# Fitting an antibody Fv to a GIY-YIG domain protein

The site on this GIY-YIG domain-containing protein from Candidatus Kuenenbacteria posed a mixed chemical problem: an acidic helix lay beside strands bearing both hydrophobic and charged side chains. A binder covering such a surface has to replace the water it strips from polar groups while fitting closely against the nonpolar ones.

Target sequence, possibly one domain of the protein: MSYKVYLLKSELDNTYYIGYTGDIENRLEYHNNGKVKYTSKKKPWRLIGYEEYNKENEARWREYTLKHNANEHYKFIKKVAKI

Starting Fv: VH: QVQLVQSGAEVKKPGSSVKVSCKASGYTFADYFLHWVRQAPGQGLEWIGYILPSQDLTEYNQKFKDKATITADESTNTAYMELSSLRSEDTAVYYCARSQGGLAYWGQGTLVTVSS VL: DIQMTQSPSTLSASVGDRVTITCSASSSDSVIHWYQQKPGKAPKLLIYTASDLASGVPARFSGSGSGTEFTLTISSLQPDDFATYYCHQSYKNYRTFGQGTKVEVK

Predicted structure:
């Protein structure tokens, strides 16, 4: 069982969204069914890539870092989007 | 519009392997999770695993992780499930299904019969 | 191993009856779906995400539930509704079908 820190790309306007989940299928469905307020206006979303973690606290800390550290945010996007 | 067309029935001997195909049409194959589900004669449904083709991302029911291998070929819009070391209890109808708020689209099923 | 309890296993009913099938999920974070299956056919999605009616499904079908307890209801059973019904749980990376409920003619 693993957790994913994932990168989504909006098909509407090509913006990115970063999150973490223990269930990527259900989480992507939540975004694309408009059940996540921050992402509902830019649906649909595609999964672009992810990092895996064995423990939830590791994934949560990584997500926090990516949302609060611009250098790590940029490096993550470059890595998982392969740009 | 969405169609999942599976390969035909197979009769196999114990210890052999089989590869079942599921050809998709009517949607962007790479962007949707595709699942495999089996049903032994007279029994209920069992989830085997899924794949997201764009990421080559698989998840398996723990029961099947050493039995089944799920792959996809984006150039042909076809998913595959290979079952190894077949035993008589692997006799079942195998379905592929695409999720969209649950498993909304199903293939017609492929009967795999394992007998000596 | 994740288990999902579905009840009853078999239900005898008449046309016009109100039919209720229940499912116990492993967690309050579980996502529940309901399927109908007739002999020799693939399952058909009826209800997704506990209560959302799938496309083309008659309004006599409804789903409800909170916490870990979920219910499929057929408000007035029709001849076409004699079939086997499965609940299905999505919880983390686990996907689990209930054992099924056969609804048969009384």
């Amino acid at each position: 069982m693993s957790y994913k820190v994932y990168l989504l790309k909006s098909e509407l306007d090509n913006t990115y969204y970063i999150g973490y989940t223990g269930d990527i299928e259900n989480r992507l469905e939540y975004h694309n069914n408009g059940k996540v307020k921050y992402t509902s206006k830019k649906k649909p979303w595609r999964l672009i890539g992810y990092e895996e973690y064995n423990k939830e606290n590791e994934a949560r800390w990584r997500e926090y870092t990516l949302k609060h550290n611009a250098n790590e945010h940029y490096k993550f996007i470059k890595k998982v989007a392969k740009i | 519009q969405v169609q999942l067309v599976q390969s035909g029935a197979e009769v196999k001997k114990p210890g052999s392997s089989v590869k079942v195909s599921c050809k998709a049409s009517g949607y962007t194959f790479a962007d949707y999770f595709l699942h495999w589900v089996r049903q032994a004669p007279g029994q209920g449904l069992e989830w085997i695993g899924y794949i997201l083709p764009s990421q080559d991302l698989t998840e398996y029911n723990q029961k099947f992780k050493d039995k089944a291998t799920i792959t996809a070929d984006e150039s042909t819009n076809t998913a595959y499930m290979e079952l190894s070391s077949l035993r008589s209890e692997d006799t079942a109808v195998y379905y592929c299904a695409r999720s969209q708020g649950g498993l909304a689209y199903w293939g017609q099923g492929t009967l795999v019969t394992v007998s000596s | 191993d994740i288990q999902m309890t579905q009840s009853p296993s078999t239900l005898s009913a008449s046309v016009g009856d109100r039919v209720t099938i229940t499912c116990s999920a492993s967690s309050s974070d579980s996502v529940i779906h309901w399927y109908q299956q007739k002999p020799g056919k693939a399952p058909k999605l009826l209800i997704y995400t506990a209560s959302d009616l799938a496309s083309g499904v008659p309004a006599r079908f409804s789903g409800s539930g909170s916490g870990t307890e979920f219910t499929l209801t057929i408000s007035s059973l029709q001849p076409d509704d004699f079939a086997t019904y499965y609940c299905h749980q999505s919880y983390k990376n686990y996907r689990t079908f209930g054992q099924g409920t056969k609804v048969e003619v009384k």

All structures and shifts in binding here were computed, and none was checked by experiment. Binder residues carry H: for the heavy chain or L: for the light chain and are numbered sequentially, not by an antibody scheme. Residues without a prefix belong to the target.

In the starting model, target E25 took hydrogen bonds from H:H35 and H:S99, lay against H:F33 and H:Y50, and formed a salt bridge with L:R95, which also paired with D23. CDR-H2 reached across to the strands. A script made each mutant from the incumbent, the best design up to that point.

## H:E59->D

Set against the incumbent, H:E59->D was predicted to roughly match it. The CDR-H2 glutamate had formed a salt bridge with target K4, whereas aspartate, one methylene shorter, made no lasting contact. The bridge therefore appeared to contribute little, as often happens when water competes for an ion pair. The change was not kept.

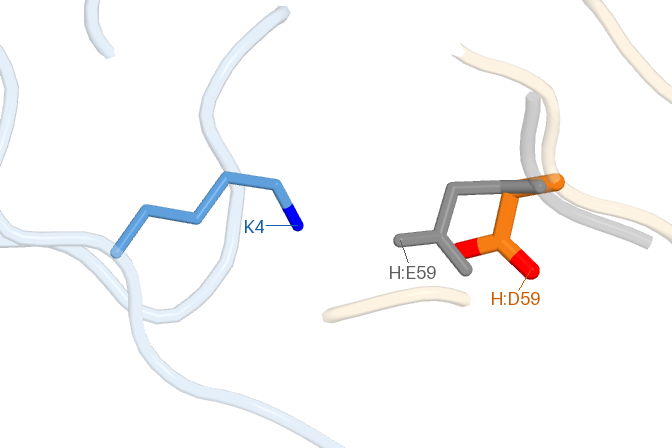
H:E59->D beside target K4, with the old side chain gray, the new one orange and target residues blue. Dashes in these pictures mark polar contacts in a single prediction; the text goes by what most predictions agree on, which may be fewer bonds.

## H:F33->Q

Predicted affinity after H:F33->Q stood far below that of the incumbent. The CDR-H1 ring had rested against target I24 and E25, and with glutamine the Fv could not be placed reliably. A flexible polar amide was probably a poor substitute for a broad, flat surface against the helix.

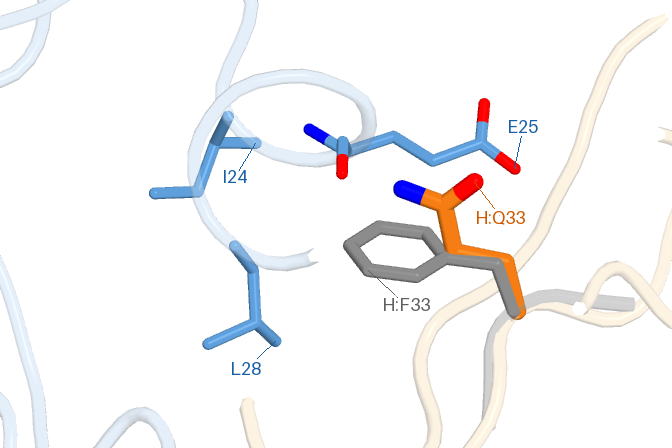
H:F33->Q overlaid on the earlier pose, with target I24, E25 and L28.

## L:D52->Y and L:R95->Y

Together, L:D52->Y and L:R95->Y greatly weakened predicted binding. L:D52 in CDR-L2 had paired with target K35, and L:R95 in CDR-L3 with D23 and E25. Neutral tyrosines could not supply those salt bridges, and no trustworthy complex emerged. Lost charge pairing was a likely cause, although the changes were not separated.

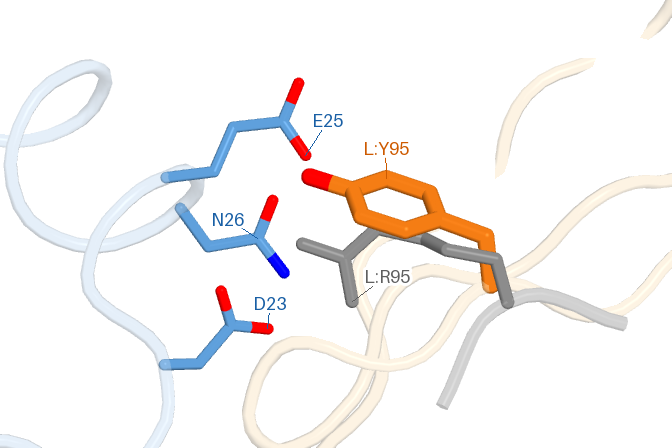
L:R95->Y overlaid on the earlier pose, with target D23, E25 and N26.

## H:Q55->N and H:S99->T

The combination of H:Q55->N and H:S99->T was expected to weaken binding. In CDR-H2, asparagine still lay against target L47 but lost the glutamine's hydrogen bonds to the L47 and I48 backbone, plausibly for lack of reach. In CDR-H3, threonine only grazed E25 and E29, where serine had hydrogen-bonded to E25. Either loss could have mattered, and the starting design remained the incumbent.

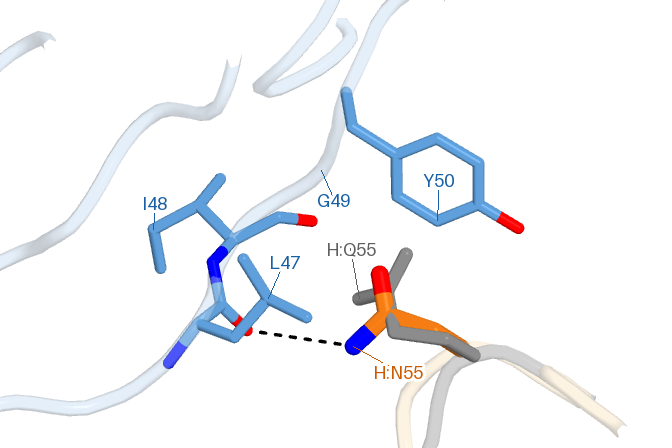
H:Q55->N beside target L47, I48, G49 and Y50.

## L:Y91->F and L:K92->N

With L:Y91->F and L:K92->N, the modelled association seemed to improve. Both original CDR-L3 residues had only skimmed the target, and L:F91 remained peripheral. L:N92, however, made a backbone hydrogen bond to target D23, as did its neighbour L:N93, while L:S90 gained a hydrogen bond to N26.

A better-seated loop apparently outweighed the loss of the L:D52 bridge to K35 and the approach of H:E59 to the like-charged E52. Neither change could be credited alone, and both were carried forward.

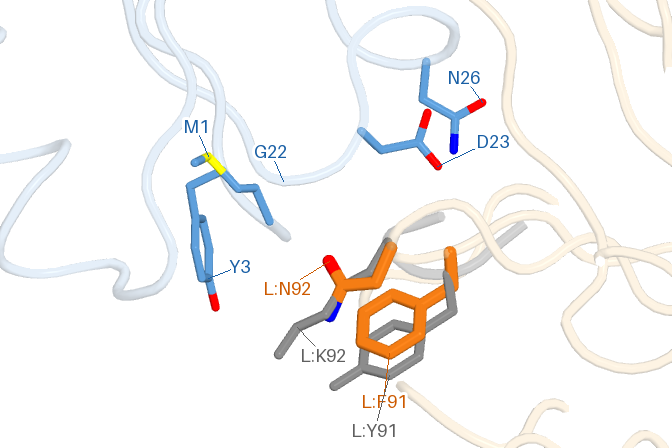
L:Y91->F and L:K92->N with target M1, Y3, G22, D23 and N26.

## H:T58->I and L:N92->M

The mutant carrying H:T58->I and L:N92->M was predicted to underperform the new incumbent by a wide margin. H:T58 in CDR-H2 had made no stable contact, L:N92 had bonded to target D23 through its backbone, and the mutant's placement was uncertain. Side chains influence loop shape, so either change might have acted indirectly, but the contacts did not settle the cause.

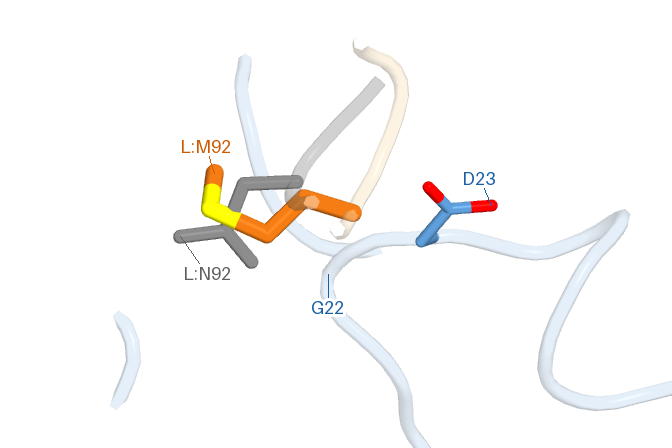
L:N92->M overlaid on the earlier pose, with target G22 and D23.

## H:F33->L and H:L57->I

Computed affinity after H:F33->L and H:L57->I fell far below the incumbent's. H:F33 had covered target I24 and E25, and H:L57 in CDR-H2 had lain against K4 and Y50. No dependable binding geometry was found for the mutant. Both replacements were hydrophobic, which suggested that shape also mattered at one or both positions.

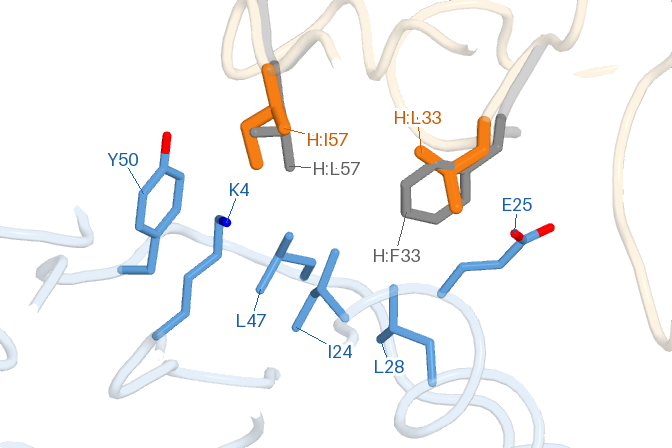
H:F33->L and H:L57->I with target K4, I24, E25, L28, L47 and Y50.

## H:L52->V

H:L52->V sharply weakened predicted binding. The CDR-H2 leucine had touched target L47, but the shorter valine held no contact. H:Y50 also lost its packing against E25, and H:Q55 its hydrogen bond to the L47 backbone. H:D31 no longer sat near the like-charged E11, which evidently did not compensate. A side chain long enough to reach L47 seemed to support the surrounding loop.

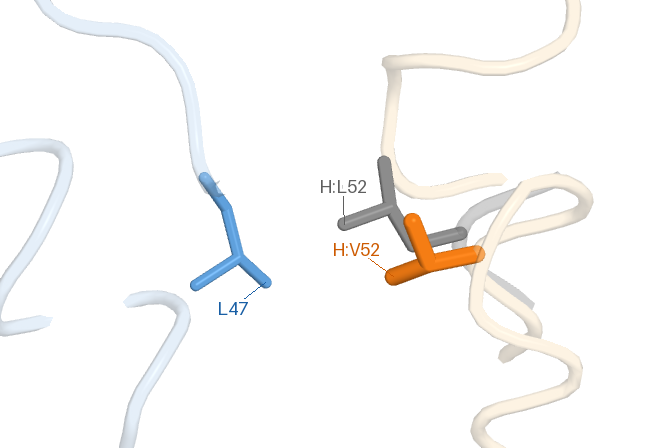
H:L52->V beside target L47.

## H:D31->Y

H:D31->Y was expected to improve binding. The CDR-H1 aspartate had sat close to target E11, acid against acid. Tyrosine instead lay against R46 and hydrogen-bonded to it, and H:E59 was no longer close to E52. The gain plausibly came from exchanging repulsion for a useful contact, since a phenol offers arginine both a flat face and a polar group. This mutant became the incumbent.

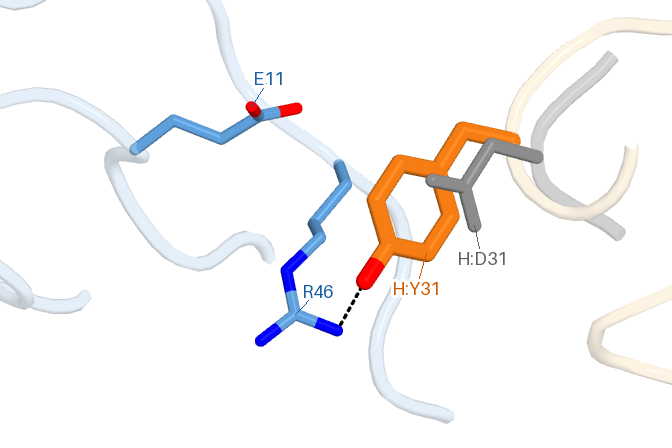
H:D31->Y with target E11 and R46.

## H:S99->R and L:R95->K

With H:S99->R and L:R95->K, the computed association seemed to deteriorate. H:R99 replaced the serine's hydrogen bond to target E25 with a salt bridge, pressed against E25 and E29, and hydrogen-bonded to N26. L:K95 preserved the bridges to D23 and E25, and further packing appeared at E25, L28 and Y30.

Against this, H:E59 lost K4 and L:N93 lost its backbone bond to D23. The contacts did not clearly explain the result, though accommodating a bulky arginine may have disturbed the fit elsewhere.

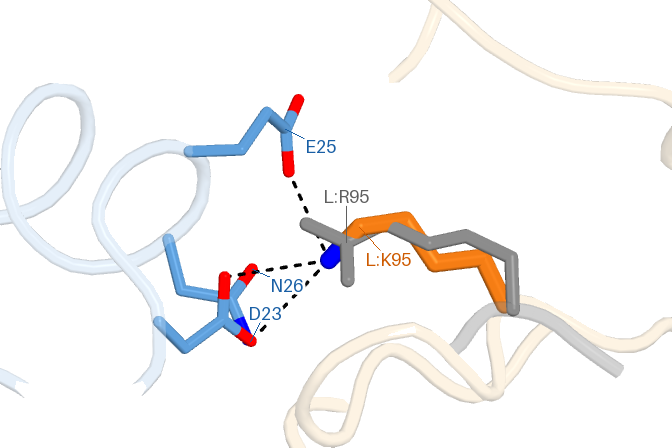
L:R95->K with target D23, E25 and N26.

## L:N93->F

In the predictions, L:N93->F badly underperformed the incumbent. The CDR-L3 asparagine had made a backbone hydrogen bond to target D23, whereas phenylalanine leaned on M1 instead. Packing against a chain terminus, which is often mobile, was probably a poor trade for a bond that located the loop.

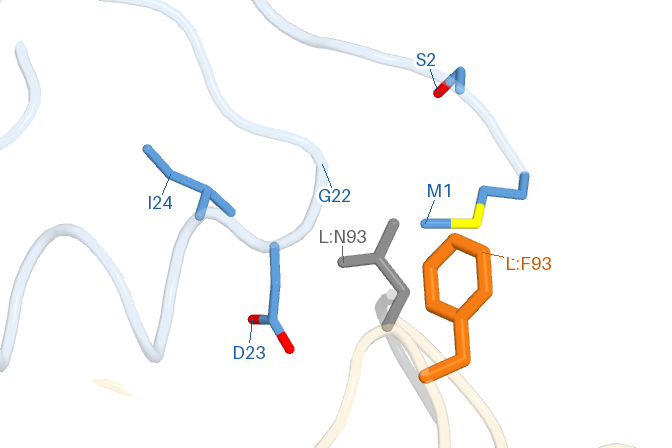
L:N93->F with target M1, S2, G22, D23 and I24.

## H:F33->K and H:Y50->W

Modelled affinity after H:F33->K and H:Y50->W lay far below that of the incumbent. Both original rings had flanked target E25, with H:F33 also touching I24, and the mutant gave no reliable complex. Lysine's complementary charge did not rescue the pair. Losing the CDR-H1 ring, crowding by tryptophan in CDR-H2, or both could have been responsible.

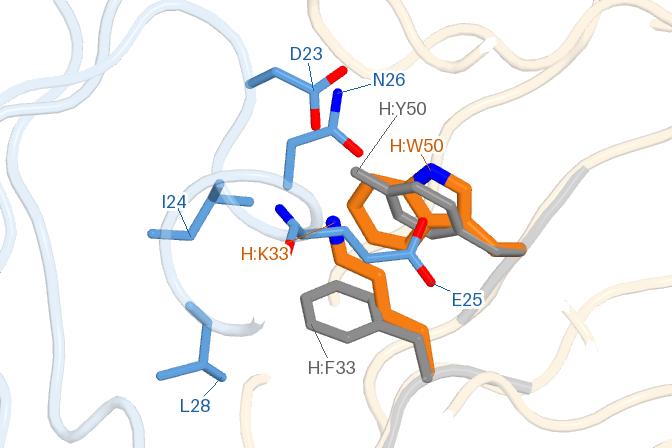
H:F33->K and H:Y50->W overlaid on the earlier pose, with target D23, I24, E25, N26 and L28.

## L:R95->M

L:R95->M severely weakened computed binding. Methionine retained a long, flexible chain but lacked the charge that had paired with target D23 and E25, and the Fv's position became uncertain. This single change supported the inference that these acids needed a positive partner here, in keeping with the earlier tyrosine and lysine mutants.

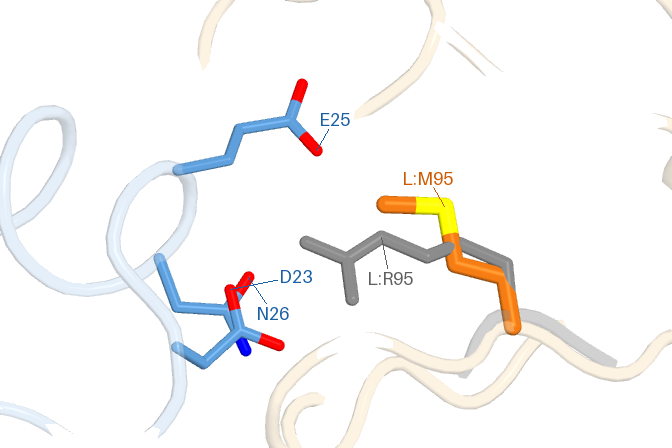
L:R95->M overlaid on the earlier pose, with target D23, E25 and N26.

## H:L52->Y and H:D56->G

H:L52->Y with H:D56->G was expected to strengthen binding. Tyrosine kept the leucine's contact with target L47, extended to L28 and hydrogen-bonded to the L47 backbone. Nearby, H:Q55 gained packing against I48.

Greater reach was an appealing explanation, given the result with valine. Neither H:D56 nor H:G56 held a target contact, but glycine could have helped by letting CDR-H2 bend differently, so the credit could not be assigned. Both changes entered the incumbent.

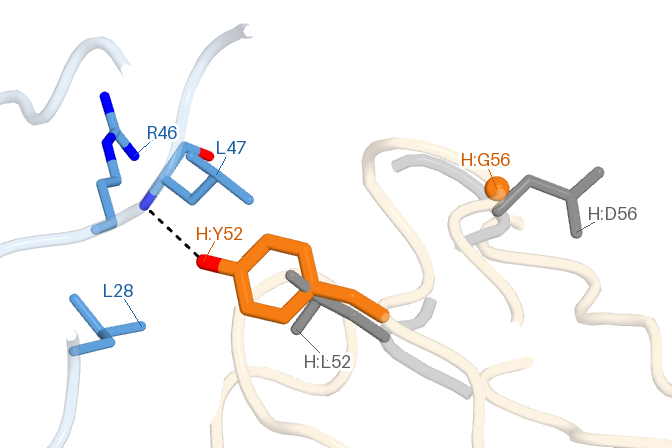
H:L52->Y and H:D56->G with target L28, R46 and L47.

## H:L57->V and L:F91->E

With H:L57->V and L:F91->E, the predicted association seemed to worsen. Valine still met target Y50 but no longer reached K4. Glutamate, like the phenylalanine before it, only brushed D23 and N26, though it brought negative charge toward an acidic patch. Reduced packing and repulsion were both possible causes.

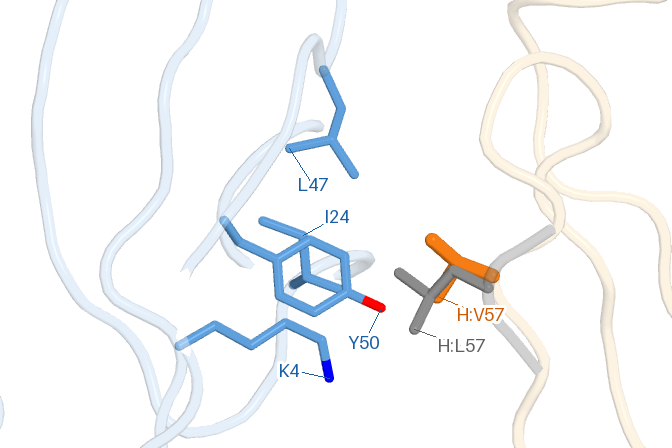
H:L57->V with target K4, I24, L47 and Y50.

## H:S99->T

On its own, H:S99->T was computed to be about level with the incumbent. Serine by now hydrogen-bonded to target E25 and E29. Threonine kept the bond to E25 and packed against both, while H:F33 gained contact with L28 and L:D52 regained its bridge to K35.

These exchanges apparently balanced, and serine was retained. The result cast suspicion on H:Q55->N in the earlier pairing, although the surrounding design had since changed.

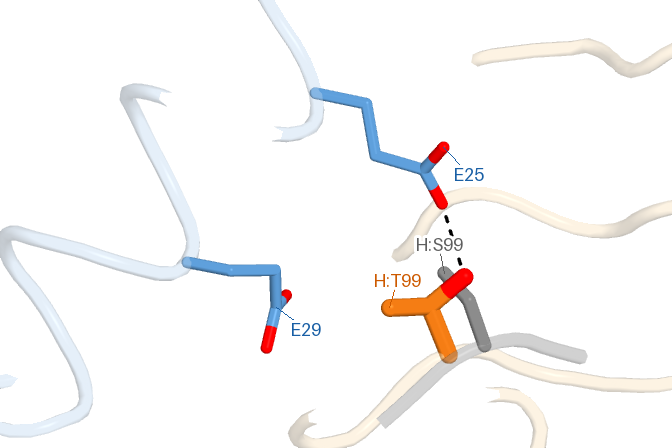
H:S99->T with target E25 and E29.

## H:L57->I

Predicted affinity after H:L57->I stood below the incumbent's. Like valine, isoleucine kept target Y50 and lost K4. H:Q55 also came away from L47, and a new hydrogen bond from L:N93 to the G22 backbone did not make up the difference. Branching next to the backbone seemed to suit this position less well than leucine's shape.

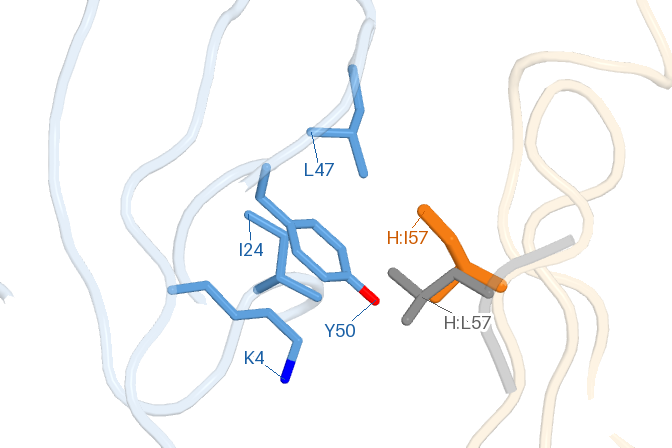
H:L57->I with target K4, I24, L47 and Y50.

## H:D31->Y, H:L52->Y, H:D56->G, L:Y91->F and L:K92->N together

The best design overall carried these five changes and was predicted to bind far better than the starting Fv. Its interface was modelled with confidence, although H:E59 again lay near the like-charged target E52.

Final Fv: VH: QVQLVQSGAEVKKPGSSVKVSCKASGYTFAYYFLHWVRQAPGQGLEWIGYIYPSQGLTEYNQKFKDKATITADESTNTAYMELSSLRSEDTAVYYCARSQGGLAYWGQGTLVTVSS VL: DIQMTQSPSTLSASVGDRVTITCSASSSDSVIHWYQQKPGKAPKLLIYTASDLASGVPARFSGSGSGTEFTLTISSLQPDDFATYYCHQSFNNYRTFGQGTKVEVK

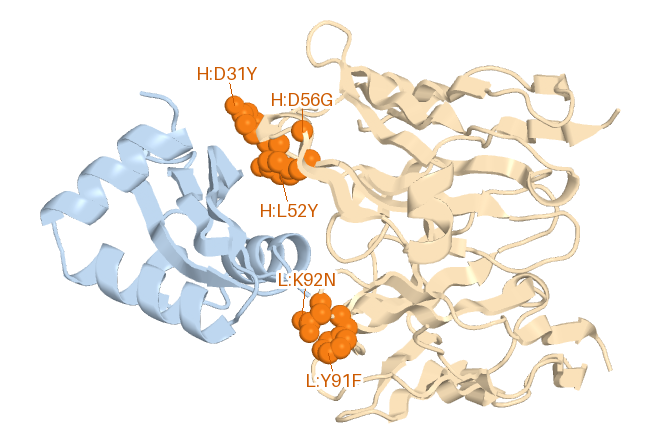
The whole final complex, with the target pale blue, the binder pale orange and side chains that differ from the start as orange spheres.

## What the predictions favored

At the acidic helix, the predictions favored a positive L:R95 against target D23 and E25, with an aromatic H:F33 over I24 and E25. H:Y50, H:H35 and a small hydroxyl side chain at H:99 completed the surroundings of E25. CDR-L3 did best with L:N92 and L:N93 presenting their backbone to D23.

Toward the strands, they favored side chains that combined packing with hydrogen bonding: H:Y31 at R46, H:Y52 at L28 and L47, and H:Q55 at L47 and I48. Leucine was preferred at H:57, where it spanned K4 and Y50.

The changes to avoid, by the same predictions, were neutralizing L:95, removing the ring at H:33, shortening H:52, putting valine or isoleucine at H:57, and replacing the CDR-L3 asparagines with large hydrophobic residues, though the evidence at L:92 came from paired changes. The salt bridges to target K4 and K35 appeared dispensable, and added contacts alone did not ensure better predicted binding.